# Side-chain chemistry at a minibinder interface with pyridoxamine 5'-phosphate oxidase

The site on pyridoxamine 5'-phosphate oxidase from Chloroflexota posed a problem of mixed chemistry. Arginines clustered in one region and a loop carried glutamates in another, while much of the remaining surface consisted of small aliphatic residues, prolines and exposed backbone. A binder had to cover nonpolar surface while accommodating polar groups and charges of both signs.

Target sequence: MPRLERPHFDPSYGITGEPEGASWPATEAKLAASRNYWVATTRRDGAPHAKPVWGLWRDGALWFGCAANSVTGRNLARDPRIAVHLESGDDTVILEGRVQVIAPTPELVLAYNRKYAQPDDQEAEGAAWYRFAPSVALTWLESDFLKTAARWVFN

The starting design was a 90-residue minibinder with an aspartate-rich N-terminus, and it met the target mainly through helices 1 and 2.

Starting sequence: GDDDDDDDDDDDDAEALLLLAQQYLEAIEEQARRYDARSLRYARRRAASIVAFFVSVARKAGIDFDPRVAMRLFANDPEAREELMRLLRR

Predicted complex (target, then binder):
């Protein structure tokens, strides 16, 4: 369970207390139900790159793959820092942290294939796999931003 | 685009894939302490696949890569070595 904070608001807003309606289990449900995860990575020269990926949210982490020789794969090999966000800017989930390169288990690959209606034994040659356990998450509802905005801090 | 602005883009691809292959082998060593034999065999096949892709990228870029280096990385895993040999013949 991450620690709940307020985002770093300008002090002139006078906001005190914990965010209303903030729930990490509810946020995890949104993460688990999502089909596309937008990943932002850093190019060699520091420029940003973003693309959507398929993935599984479980065990407090996003597990995802991409072609090792893709822009995303090359970026993450050089710099493991990543930001991930879901589709909505109105019901927003943003995750920040670092990836770890992993060798997936057959069980993980099977779960991934079933989530995306692929053959059970589908393997993508040259795919790299990653575990992303965020260090920080940001969540809010745009319609009620000042009451709902939350910063989640992980170990 | 940004990926096409670099005159040595193929060299960057090979370097990134070498880093990835090294990271993958480190992950396998770490996971060997926790995973059953079936999962570890699968992971080693995946590592061999990544090394084979690196060799393919290096050959396309004209970089001289000695495949004996890759074979040495799997010296203690004949199943992974055989998988690598199979992939390099494809």
């Amino acid at each position: 369970m991450p620690r709940l904070e307020r985002p770093h608001f300008d002090p002139s807003y006078g906001i005190t207390g914990e965010p209303e309606g903030a729930s990490w289990p509810a946020t995890e449900a949104k993460l688990a139900a999502s089909r596309n995860y937008w990943v932002a990575t850093t190019r060699r020269d520091g420029a940003p790159h973003a693309k959507p990926v398929w993935g599984l949210w479980r065990d407090g982490a996003l597990w995802f793959g991409c072609a090792a020789n893709s822009v995303t794969g090359r970026n993450l090999a050089r710099d493991p820092r990543i930001a991930v966000h879901l589709e909505s800017g109105d019901d927003t989930v943003i995750l920040e942290g670092r990836v770890q390169v992993i060798a997936p288990t057959p069980e993980l690959v099977l779960a991934y294939n079933r989530k995306y209606a692929q053959p059970d034994d589908q393997e993508a040659e040259g795919a790299a796999w990653y575990r992303f356990a965020p260090s920080v998450a940001l969540t809010w509802l745009e319609s009620d931003f000042l009451k709902t905005a939350a910063r989640w801090v992980f170990n | 685009g940004d990926d096409d602005d670099d005159d040595d883009d193929d060299d960057d691809d090979a370097e990134a894939l070498l880093l990835l292959a090294q990271q993958y082998l480190e992950a396998i060593e770490e996971q060997a302490r926790r995973y059953d034999a079936r999962s570890l065999r699968y992971a080693r096949r995946r590592a061999a696949s990544i090394v084979a892709f690196f060799v393919s990228v290096a050959r396309k870029a004209g970089i001289d890569f000695d495949p004996r280096v890759a074979m040495r990385l799997f010296a203690n895993d004949p199943e992974a070595r055989e998988e690598l040999m199979r992939l390099l013949r494809r």

All structures here were computed rather than measured, so every effect on binding is a prediction. In each round, a script introduced mutations into the best design so far.

## The central faces of the two helices

Round 1 introduced D13V/Y42F/R46Y, and predicted affinity increased. On binder helix 2, Y46 kept the hydrogen bond that arginine had made to the backbone of target A127, while adding packing against P104 and W129 and a hydrogen bond to W129. An aromatic ring plausibly suited this proline and tryptophan surface better than a flexible, charged chain. Binder F42 stayed against target P104, T105, P106 and V109 but no longer reached E123. On helix 1, V13 still touched target R74, without the former salt bridge. The mutations were carried forward together, their separate contributions unresolved.

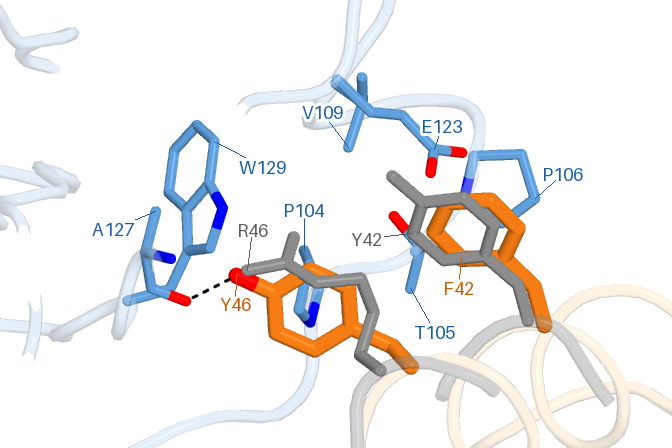
Binder mutations Y42F and R46Y, with old side chains in gray and new ones in orange, beside target residues including P104, P106, A127 and W129 in blue. Throughout, dashed lines are the polar contacts of just the one model drawn; a bond that most other predictions lack is treated as absent in the text.

In round 2, Q23L/A43L/V57A gave a far poorer predicted binder, for which no reliable placement on the target emerged. Q23 on binder helix 1 had rested against target V101 and hydrogen-bonded to the backbone of A77, a bond that a leucine side chain cannot make. Binder A43 and V57 on helix 2 had only grazed the target, although changing their size could have disturbed the binder's own packing. The set was discarded.

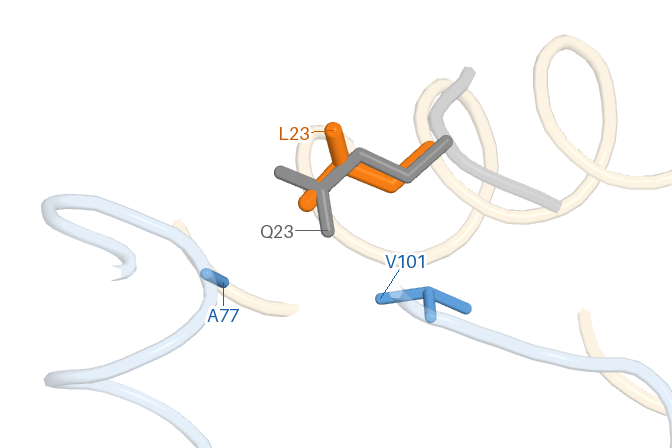
Binder mutation Q23L beside target A77 and V101.

The round 3 pair, Y24I/F53W, was predicted to stabilize the complex. On helix 2, the larger ring of W53 reached target A68 as well as N69 and G126. On helix 1, I24 touched only target V101, giving up the tyrosine's wider packing and its hydrogen bonds to the backbone of I102 and W129. Nearby, binder A27 gained contact with target I102, and binder Y46 reached target A103 while losing its hydrogen bond to W129. Better nonpolar fit may have outweighed the lost bonds, and both mutations were kept.

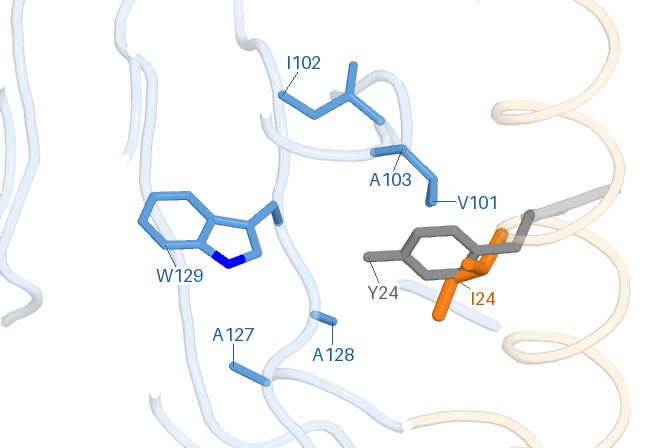
Binder mutation Y24I with target V101 to A103 and A127 to W129.

## Along helix 1 and its neighbors

Round 4 tested D12P/L17F, and predicted affinity decreased sharply. On helix 1, D12 had formed a salt bridge with target R44, and L17 had lain against target A68 and N69. Proline could have distorted the helix, or phenylalanine could have been too bulky for that loop surface. The variant had no dependable bound structure to distinguish these explanations, and it was dropped.

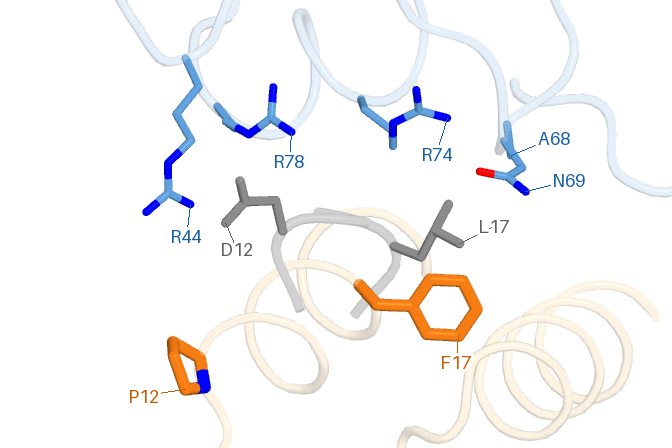
Binder mutations D12P and L17F, overlaid on the earlier design's pose, near target R44, A68 and N69.

With A27I/I50N, round 5 produced a poorer predicted binder. I27 on helix 1 still met target I102, but binder I28 and Q31 both lost their interactions with target A103, suggesting that the added bulk had displaced this stretch of helix. On helix 2, N50 exchanged packing against target G126 for a hydrogen bond to the backbone of A127, which may not have repaid the cost of removing an amide from water. Neither mutation was retained.

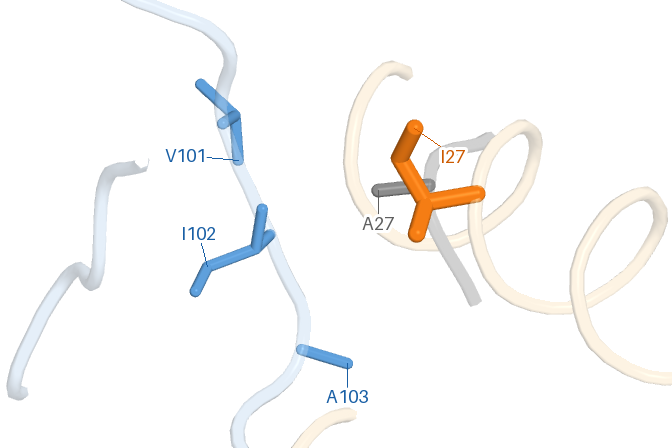
Binder mutation A27I beside target V101, I102 and A103.

In round 6, Q31I/R45H was predicted to destabilize the complex severely and was rejected. Q31 on helix 1 had hydrogen-bonded to the backbone of target A103, and R45 on helix 2 had paired with target E123. Isoleucine has no polar side-chain group, and histidine is shorter than arginine and mostly neutral. Both interactions were therefore probably lost, though the variant's position on the target was too uncertain to confirm this.

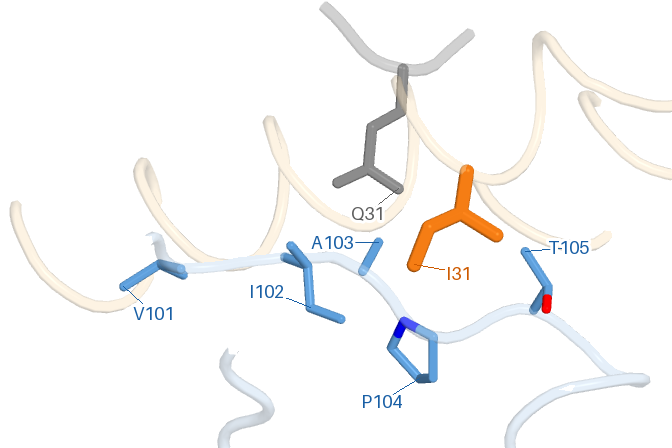
Binder mutation Q31I, superimposed on the earlier design's pose, with target V101 to T105.

Round 7 combined Q31M/Y46V, and the result was a much poorer predicted binder with no well-defined binding mode. Methionine approximated the length of binder Q31 but lacked the amide that bonded to target A103. Valine offered neither the ring nor the hydroxyl with which binder Y46 had engaged target A103, P104, A127 and W129. Either loss could explain the result, and the previous residues stayed.

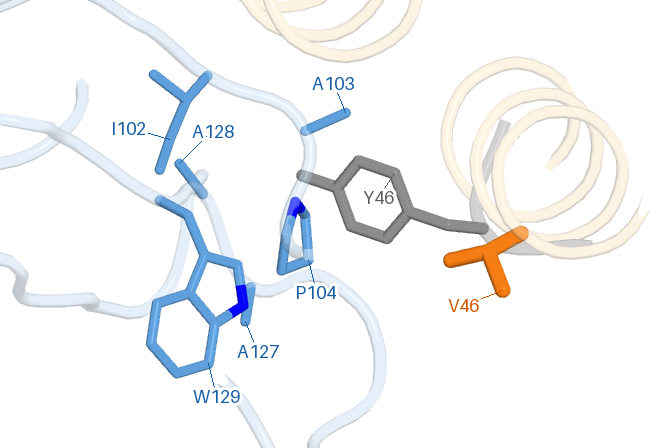
Binder mutation Y46V, laid over the earlier design's pose, near target A103, P104, A127 and W129.

After D8W/L20E in round 8, predicted affinity decreased steeply. D8, in the binder's N-terminal loop, had formed salt bridges with target R74 and R78, which tryptophan could not maintain. L20 on helix 1 had nestled among target A68, V101 and A128, where burying a carboxylate would probably be costly. No credible complex was obtained, and the pair was set aside.

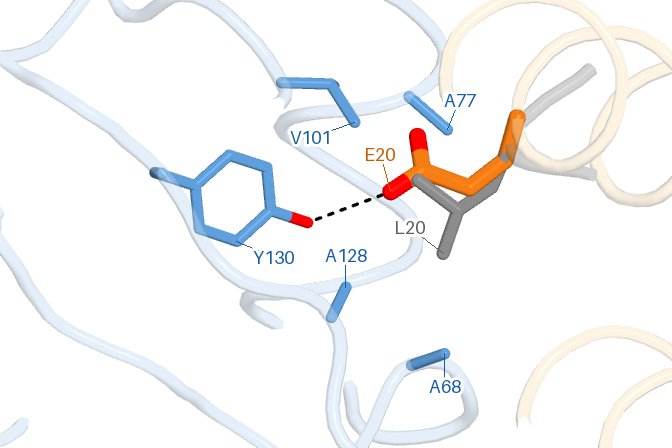
Binder mutation L20E among target A68, A77, V101, A128 and Y130.

Round 9 tried G1S/I24Y/S39M, which was predicted to destabilize the complex greatly. Restoring binder Y24 recovered hydrogen bonds to the backbone of target I102 and W129, but binder L20, A27 and I28 lost their packing against target V101, I102 and A103, respectively. As round 3 had suggested, tyrosine may have made its own bonds at the expense of its neighbors' fit. The effect was not isolated, however: M39 on helix 2 also settled against target T105, while the binder's terminal S1 made no lasting contact. The design with I24 was kept.

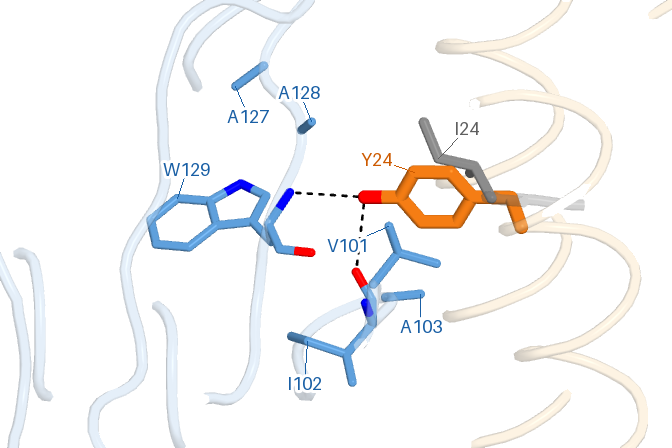
Binder mutation I24Y with target residues including V101, I102, A103 and W129.

## The charged margins

In round 10, A16K/I50F/W53E left predicted affinity about the same. On helix 1, A16 had packed against target R74, whereas lysine only brushed the similarly charged R74 and R78. On helix 2, E53 gave up the tryptophan's packing and put a negative charge near target E125, while binder F50 spread beyond target G126 to A68 and A127. The new ring may have compensated for the losses, but the set was not adopted.

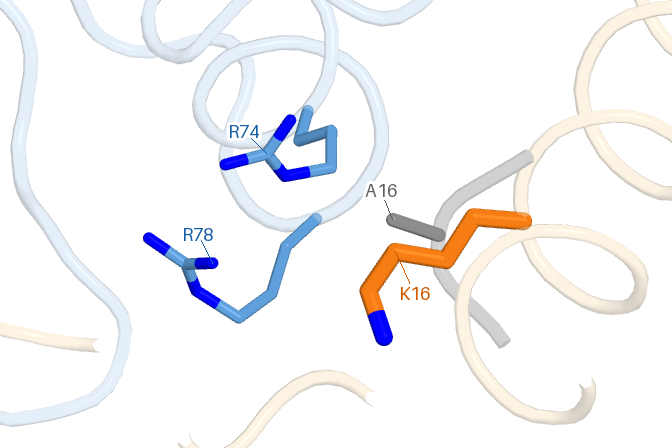
Binder mutation A16K near target R74 and R78.

Round 11 brought D4E/R38K and yielded a comparable predicted binder. In the N-terminal loop, the longer E4 added a salt bridge to target K51, packing against H49 and hydrogen bonds involving V71 and T72. On helix 2, K38 largely withdrew from target P106, and binder R45 lost its salt bridge to target E123. Gains and losses may have cancelled, or polar contacts from a flexible loop may have been worth little in competition with water. Neither mutation went forward.

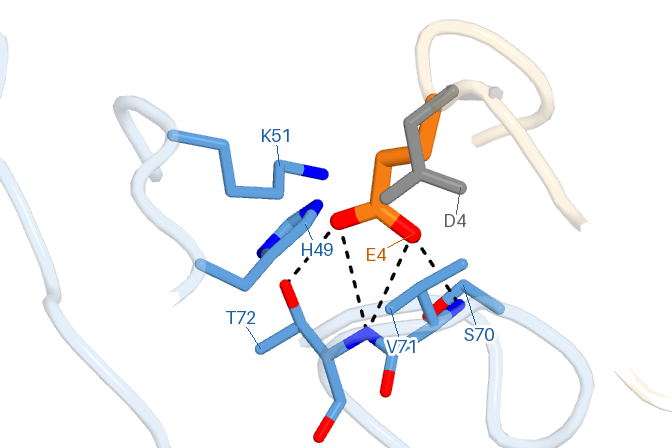
Binder mutation D4E beside target H49, K51, V71 and T72.

With D12Q/S56R in round 12, predicted affinity increased. S56 on helix 2 had made no consistent contact, but arginine was long enough to form a salt bridge with target E125. On helix 1, Q12 kept touching target R44 without the former charge pairing. Binder D8 also gained packing against target R74, while binder R45 lost its bridge to target E123. The new pairing with the acidic loop was a plausible, though not isolated, source of the gain. Both mutations entered the best design so far.

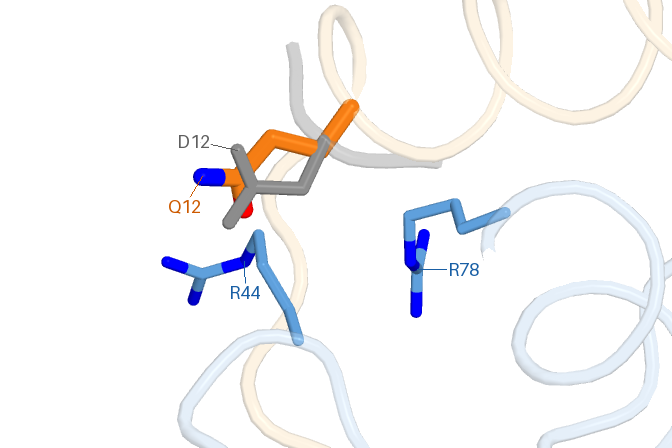
Binder mutation D12Q with target R44 and R78.

The round 13 set, L19R/S39N/F54V, had little effect on the predicted stability of the complex. R19 on helix 1 lay against target A77 as leucine had, presumably through the aliphatic part of its side chain. On helix 2, N39 met target T105 more fully than serine had, and position 54 remained without a regular target partner. These positions appeared tolerant of the changes, which were not carried forward.

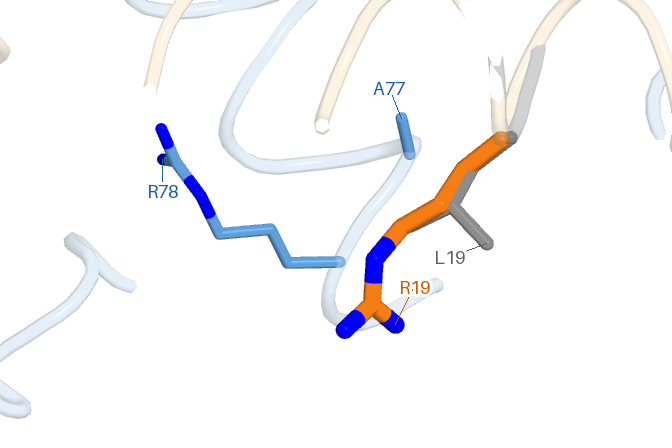
Binder mutation L19R beside target A77 and R78.

## The proline-bearing surface and the arginine cluster

Round 14 introduced Q23D/Y46L and gave a far poorer predicted binder, whose orientation on the target could not be established. Aspartate could not donate a hydrogen bond as the amide of binder Q23 probably had to the backbone of target A77. Leucine at binder position 46 remained hydrophobic but had no hydroxyl for the backbone of target A127. The rejected pair thus resembled rounds 2 and 7 in removing side chains that bonded to the target's backbone.

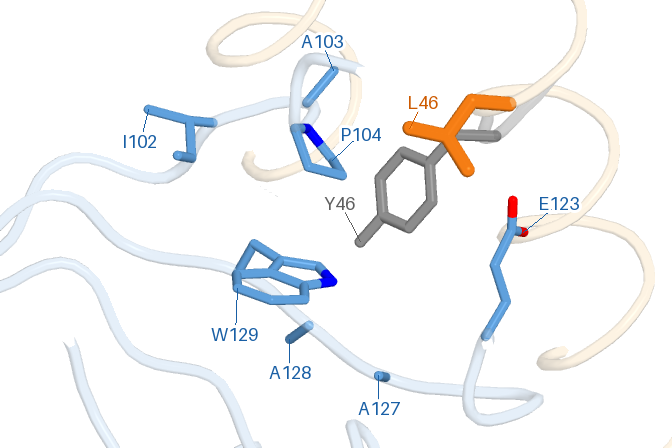
Binder mutation Y46L, overlaid on the earlier design's pose, near target A103, P104, A127 and W129.

In round 15, R38Y/F42W caused a large decrease in predicted affinity and was discarded. Both helix 2 positions kept their partners, with Y38 on target P106 and W42 on target P104, T105, P106 and V109. Binder E15 even gained a salt bridge to target R44. The contacts did not explain this outcome.

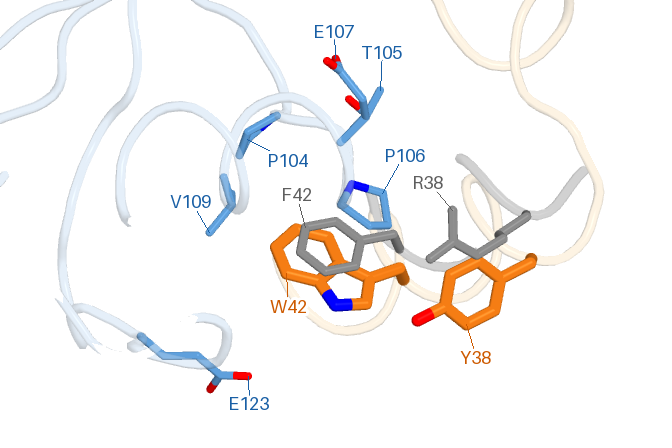
Binder mutations F42W and R38Y with target residues including P104, T105, P106 and V109.

Round 16 tested D8A/A27N/A43P, which was predicted to destabilize the complex substantially. Alanine removed the charge through which binder D8 had engaged target R44, R74 and R78. Binder N27 put a polar group where alanine had met target I102, and proline at position 43 probably disrupted helix 2. With no trustworthy bound arrangement, these liabilities could not be separated, and the mutations were not kept.

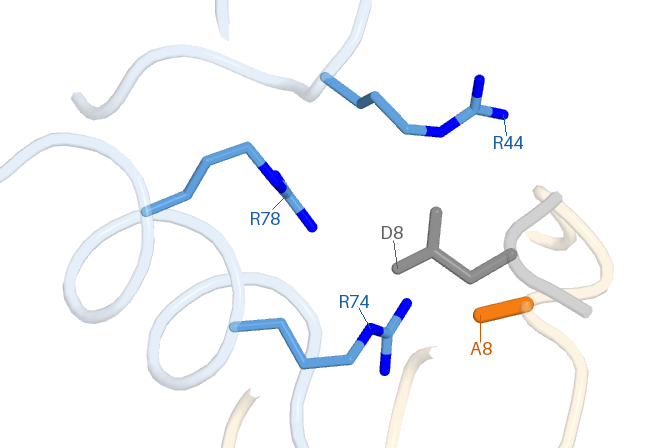
Binder mutation D8A near target R44, R74 and R78.

## The interface as a whole

The best design overall came from round 12. It carried D12Q/D13V/Y24I/Y42F/R46Y/F53W/S56R and was a far better predicted binder than the starting design, with a confidently modeled interface.

Final sequence: GDDDDDDDDDDQVAEALLLLAQQILEAIEEQARRYDARSLRFARRYAASIVAWFVRVARKAGIDFDPRVAMRLFANDPEAREELMRLLRR

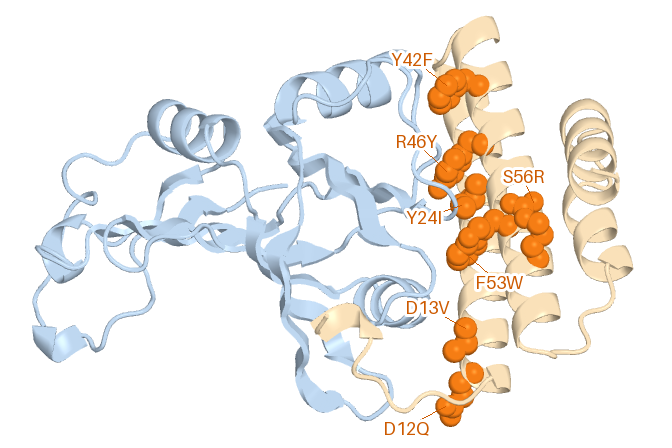
The final complex, with the target in pale blue, the binder in pale orange and side chains that differ from the start as orange spheres.

Because mutations always came in groups, the preferences at single positions remained inferences. On binder helix 1, the predictions favored aliphatic residues of modest size: L17 and L20 around target A68, isoleucine at position 24, and a small A27 against target I102. On helix 2 they favored aromatic rings, with F42 over target P104 to P106, Y46 against target P104 and W129, and W53 near target A68 and G126, although a ring at position 50 might substitute for the last.

The favored polar contacts ran from binder Q23, Q31 and Y46 to the backbone of target A77, A103 and A127, respectively. Every variant that replaced one of these binder residues was a much poorer predicted binder. At the margins, the predictions favored complementary charge, with binder D8 facing the target's arginines and binder R56 facing target E125. They argued against proline in the binder's helices, charge at position 20, and extra bulk at positions 24, 27 and 42, and against gaining a hydrogen bond at the cost of neighboring nonpolar packing.